User: What surface of the target, a bacterial DUF1330 domain-containing protein, does this antibody Fv cover?

Target: MTAHVSVQIRIKDRAKLKEYASQAPATVAAHGGRFIVRGNVTEVLSGNADLDVVAMIEFPDAETARRWYNSAEYQALIPIREQGADMVFALVEMP

Starting design: VH: QVQLVQSGAEVKKPGSSVKVSCKASGGTFSSWEISWVRQAPGQGLEYLGWIRVYYGRTKYNEKFKGRVTITADKSTSTAYMELSSLRSEDTAVYYCARLIGYGGDDDYRAYWGQGTMVTVSS VL: DVVMTQSPLSLPVTLGQPASISCRSSQSEESGFIVAEYYWFQQRPGQSPRRLIYKASNRDSGVPDRFSGSGSGTDFTLKISRVEAEDVGVYYCMQYLQGKYTFGQGTKLEIK

Advisor: It covers a helical stretch, the neighbouring strands and a long loop. The light chain lies mainly against the helices and strands, while the heavy chain meets the loop around target N48 and the acidic D50 and D52. Numbering is sequential along each chain, not by an antibody scheme. All structures and binding changes here are computed predictions, not measurements.

User: What happens with heavy G101N and light G32R?

Advisor: Computed binding goes down. Heavy G101 grazes target T42, and light G32 sits close to target P25, F35, R38 and A55. The mutant cannot be placed reliably. Larger side chains may crowd these spots, but neither replacement is tested alone.

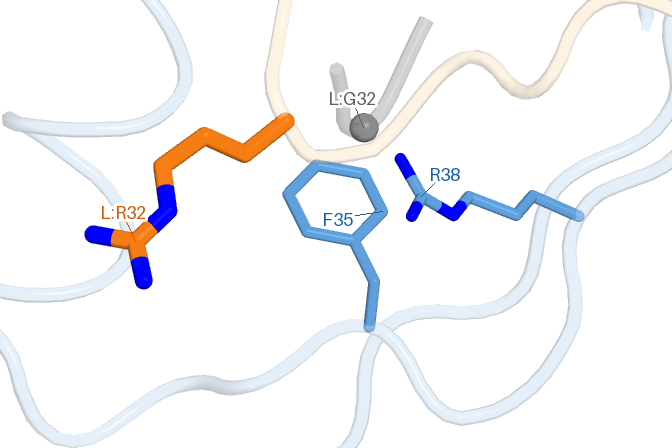
Light G32R, laid onto the earlier pose, is shown near target F35 and R38, with the old side chain gray, the new one orange and target residues blue. In every panel, a dashed line is a polar contact in that particular model; only those that persist from model to model count as bonds in the text.

User: And light E29S with light Y96E?

Advisor: This pair gives a predicted loss. Light E29 brushes target K18 and light Y96 rests against target N40, whereas the mutant's contacts are uncertain. Trading a ring for a short acid may cost packing, though either replacement could be responsible.

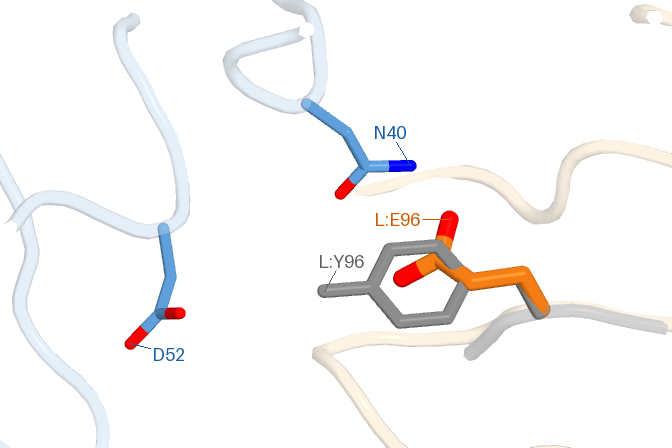
Light Y96E is laid onto the earlier pose beside target N40 and D52.

User: How does heavy Y55T with light E37I fare?

Advisor: Computed binding falls, so the starting design remains the current lead. Heavy Y55 lies against target N48 and D50 and hydrogen-bonds to the N48 backbone, while light E37 hydrogen-bonds to target N40. No dependable pose emerges for the mutant. Threonine's shorter reach and isoleucine's lack of a polar side chain are both plausible causes.

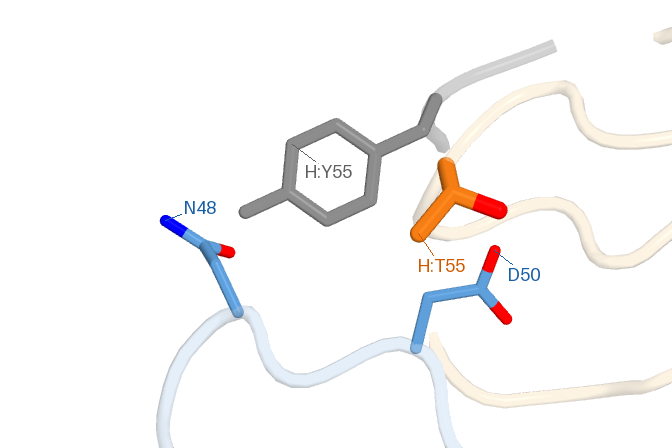
Heavy Y55T is shown with target N48 and D50.

User: What about heavy E33Q with heavy Y55F?

Advisor: Computed binding goes up sharply, and this mutant becomes the current lead. Heavy F55 gives up the hydrogen bond to target N48 but spreads its packing across target V44, N48, A49 and D50. Without the hydroxyl, the ring may settle better onto the loop's nonpolar surface. Heavy 33 makes no lasting contact as either residue, yet removing a negative charge could help against an acidic loop, so the credit cannot be divided. Elsewhere, light I34 gains contact with target L17, and light Q98 with target I11.

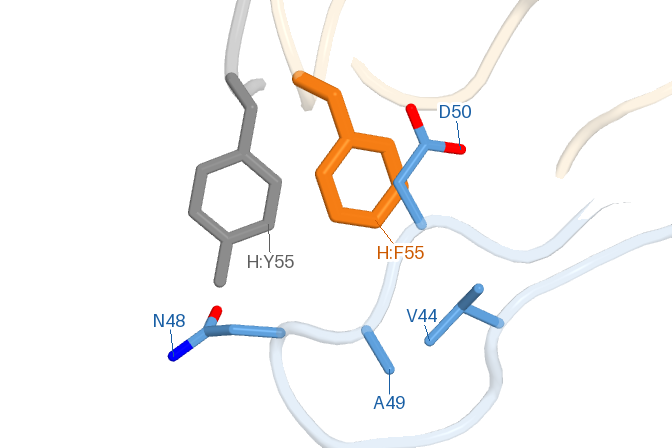
Heavy Y55F is shown with target V44, N48, A49 and D50.

User: What does light Y96W do?

Advisor: Computed binding stays level. In the current lead, light Y96 only skims target N40. The larger tryptophan lies against it more fully, to no evident advantage, and tyrosine stays.

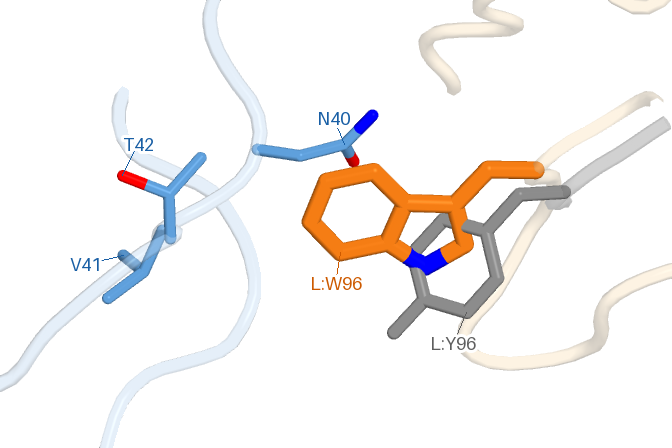
Light Y96W is shown with target N40, V41 and T42.

User: And light E29Q?

Advisor: There is essentially no predicted change, and it is not kept. Glutamate and glutamine both just brush target K18, suggesting that the charge matters little in this design. A hydrogen bond also appears between heavy Y108 and target E43.

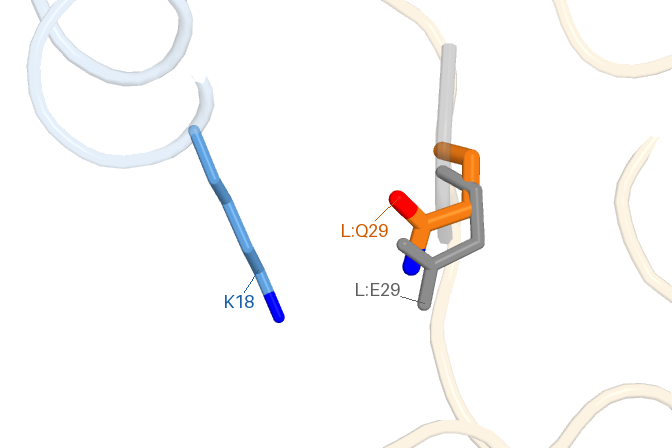
Light E29Q is shown beside target K18.

User: What comes of heavy F55Y with light G32H?

Advisor: The predicted loss is large. Heavy F55 covers target V44 and N48 through D50, and light G32 lies near target P25, F35 and R38, but the mutant has no trustworthy placement. The restored hydroxyl, the bulk of histidine or both may disturb the fit.

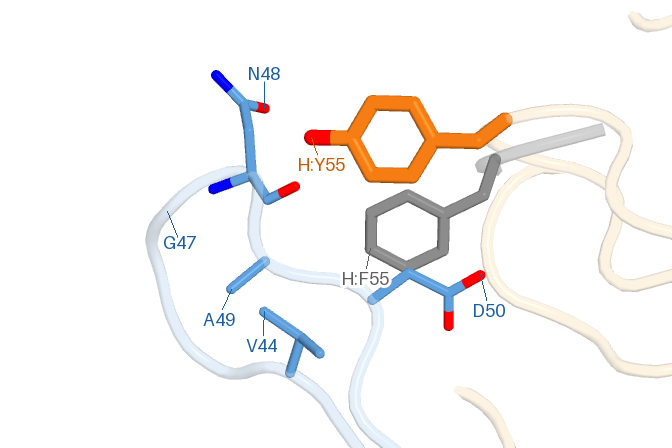
Heavy F55Y is laid onto the earlier pose with target V44, G47, N48, A49 and D50.

User: How about heavy Y54F with light G32L?

Advisor: Computed binding drops steeply, and the new contacts cannot be read reliably. Heavy Y54 only grazes target G47 and N48 beforehand. Arginine, histidine and leucine at light 32 all accompany losses, which suggests little room beside target F35 and R38, although each comes with a second replacement.

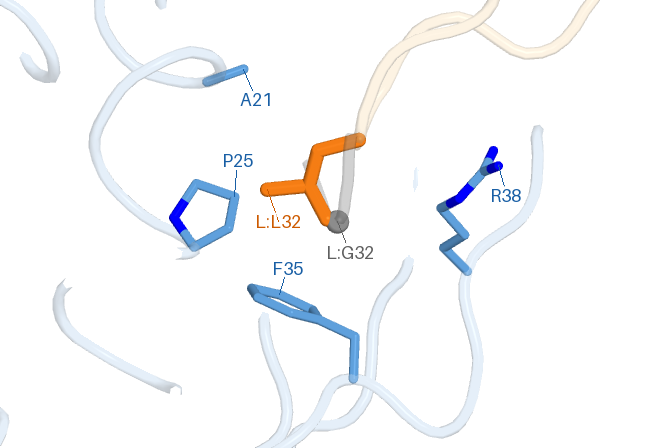
Light G32L is shown with target A21, P25, F35 and R38.

User: What does heavy R57L do?

Advisor: It brings a large predicted loss. Heavy R57 forms salt bridges with target D50 and D52 while pressing against the like-charged target R10. With leucine, the binder's position is uncertain. A wholly nonpolar side chain probably suits this charged patch poorly.

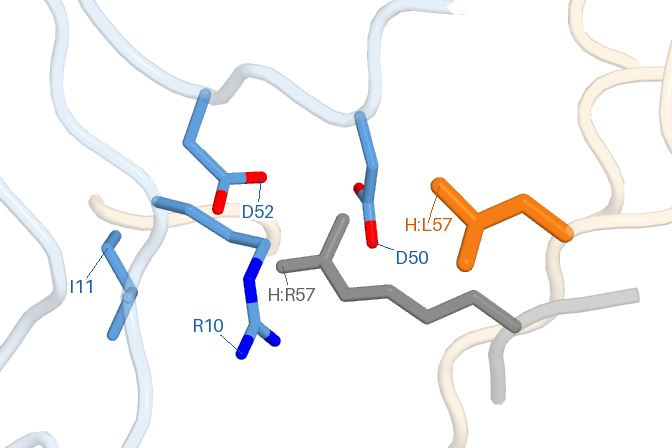
Heavy R57L is shown with target R10, I11, D50 and D52.

User: And heavy S31R with heavy R57S?

Advisor: Computed binding goes up, making this the current lead. Heavy S31 has no stable contact, whereas arginine there lies along target E43, V44 and L45 and pairs backbone to backbone with V44. Heavy S57 gives up the salt bridges but hydrogen-bonds to target D50, which leucine's side chain cannot do, and it puts no positive charge beside target R10. Heavy R98 also gains a salt bridge to target E43. Either replacement, or both, may drive the gain.

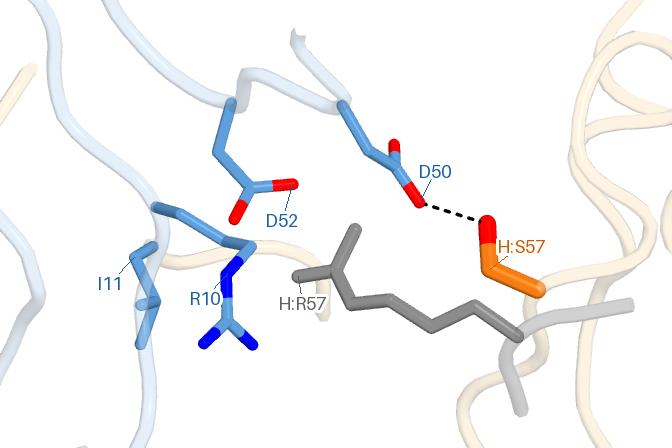
Heavy R57S is shown with target R10, I11, D50 and D52.

User: What happens with light E29Q and light L97Y?

Advisor: The result is a predicted loss. In the current lead, light E29 rests on target K18, and glutamine lets that contact go. Light 97 swaps a faint touch on target R14 for one on K18. Light E29Q is neutral alone in the earlier design, but its contact is slighter there, so the tyrosine cannot be singled out.

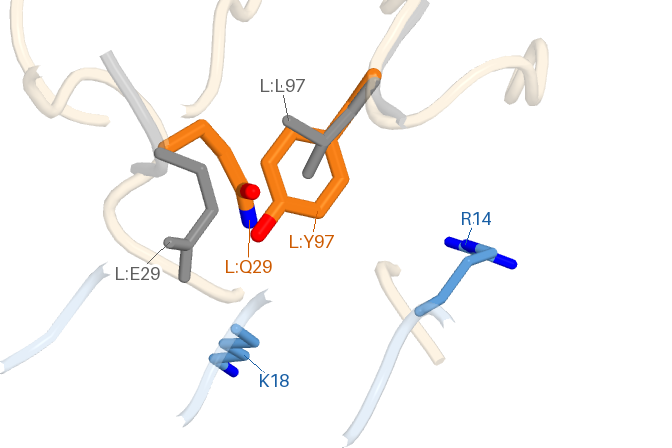
Light E29Q and light L97Y are shown with target R14 and K18.

User: How does heavy Y54W fare?

Advisor: Computed binding holds steady, and tyrosine is retained. Both rings lie on target V44 and S46 and hydrogen-bond to the backbone of target G47, so they appear to do the same job.

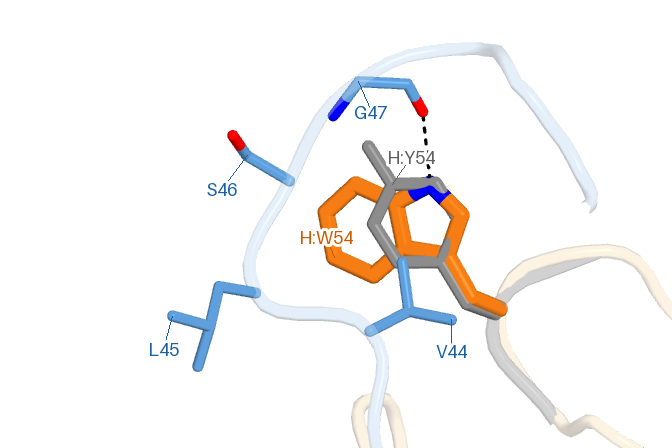
Heavy Y54W is shown with target V44, L45, S46 and G47.

User: What about heavy R98Y with light I34M?

Advisor: Predicted binding is about the same, so neither carries forward. Heavy 98 exchanges its salt bridge to target E43 for a hydrogen bond. Light 34 keeps target A21, shifts from L17 to K18 and loses its backbone bond to R38. Light F33 loses some packing, while light E30 and S31 gain contacts with target R38, so the changes may cancel.

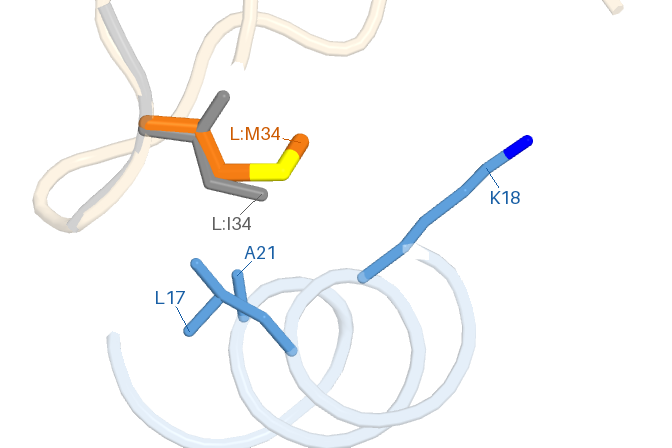
Light I34M is shown with target L17, K18 and A21.

User: And heavy S57R with light E29L?

Advisor: Computed binding goes down. Arginine regains the salt bridges to target D50 and D52 but again sits near target R10, and heavy R98 loses its bridge to target E43. Leucine at light 29 hardly reaches target K18, where glutamate packs. Repulsion and lost contacts may outweigh the restored bridges, though the two replacements are not separated.

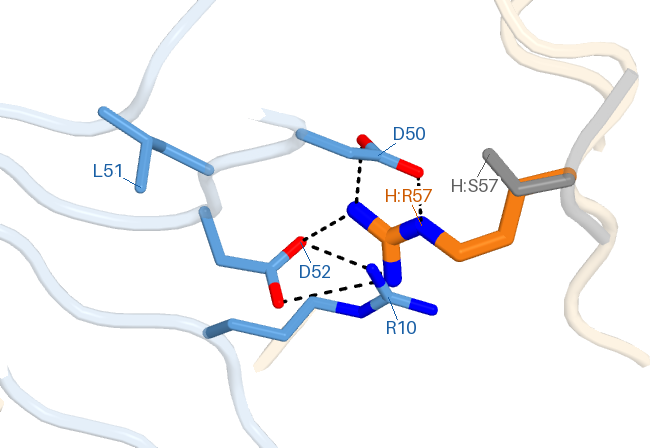
Heavy S57R is shown with target R10, D50, L51 and D52.

User: What does light Q98M do?

Advisor: It yields a predicted gain and becomes the current lead. Glutamine lies against target I11 and R14 and hydrogen-bonds to the R14 backbone. Methionine keeps both neighbours, bonds to R14 through its own backbone and also reaches target L17. Its flexible, nonpolar side chain probably suits the isoleucine and leucine better than an amide does.

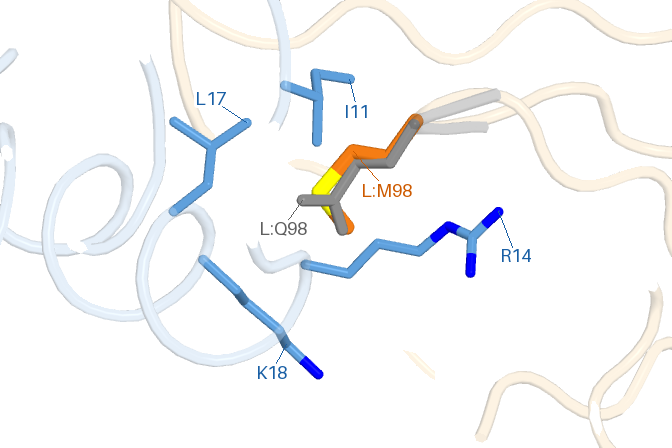
Light Q98M is shown with target I11, R14, L17 and K18.

User: Which design is best overall?

Advisor: It is the one carrying heavy S31R, E33Q, Y55F and R57S with light Q98M. Its computed binding is far above the starting design's, and its interface is predicted with confidence.

Sequence: VH: QVQLVQSGAEVKKPGSSVKVSCKASGGTFSRWQISWVRQAPGQGLEYLGWIRVYFGSTKYNEKFKGRVTITADKSTSTAYMELSSLRSEDTAVYYCARLIGYGGDDDYRAYWGQGTMVTVSS VL: DVVMTQSPLSLPVTLGQPASISCRSSQSEESGFIVAEYYWFQQRPGQSPRRLIYKASNRDSGVPDRFSGSGSGTDFTLKISRVEAEDVGVYYCMQYLMGKYTFGQGTKLEIK

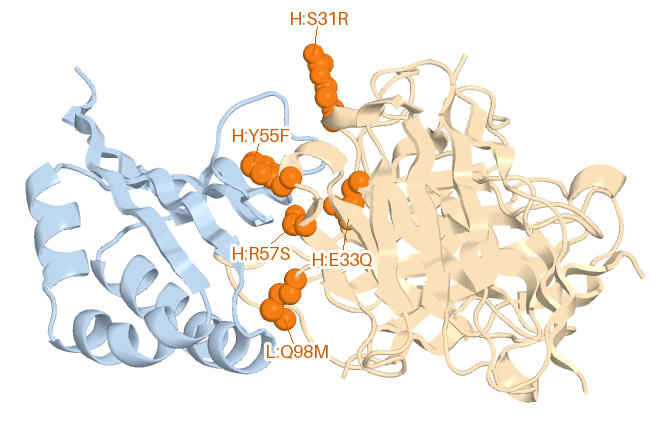
The whole final complex is shown with the target pale blue, the binder pale orange and side chains that differ from the start as orange spheres.

User: What does this target want from a binder?

Advisor: On the light chain, the predictions favor nonpolar packing. Light F33 sits among target V7, I9, Y20, F35 and F89, though it is never varied, and light M98 covers target I11, R14 and L17. Light I34 and V35 make backbone hydrogen bonds to target R38 and N40 respectively, and light E37 and an aromatic ring at light 96 also meet N40.

On the heavy chain, they favor following the target's loop, with phenylalanine at heavy 55, a hydrogen-bonding aromatic at heavy 54, and arginine at heavy 31 together with a small polar residue at heavy 57. Heavy R52, K59 and R98 supply salt bridges to target D50, D52 and E43 between them, and neutral glutamine at heavy 33 accompanies the large gain.

They disfavor leucine at heavy 57. Less certainly, because the evidence comes from paired replacements, they also disfavor threonine or tyrosine at heavy 55, an acid at light 96 and a bulky side chain in place of light G32.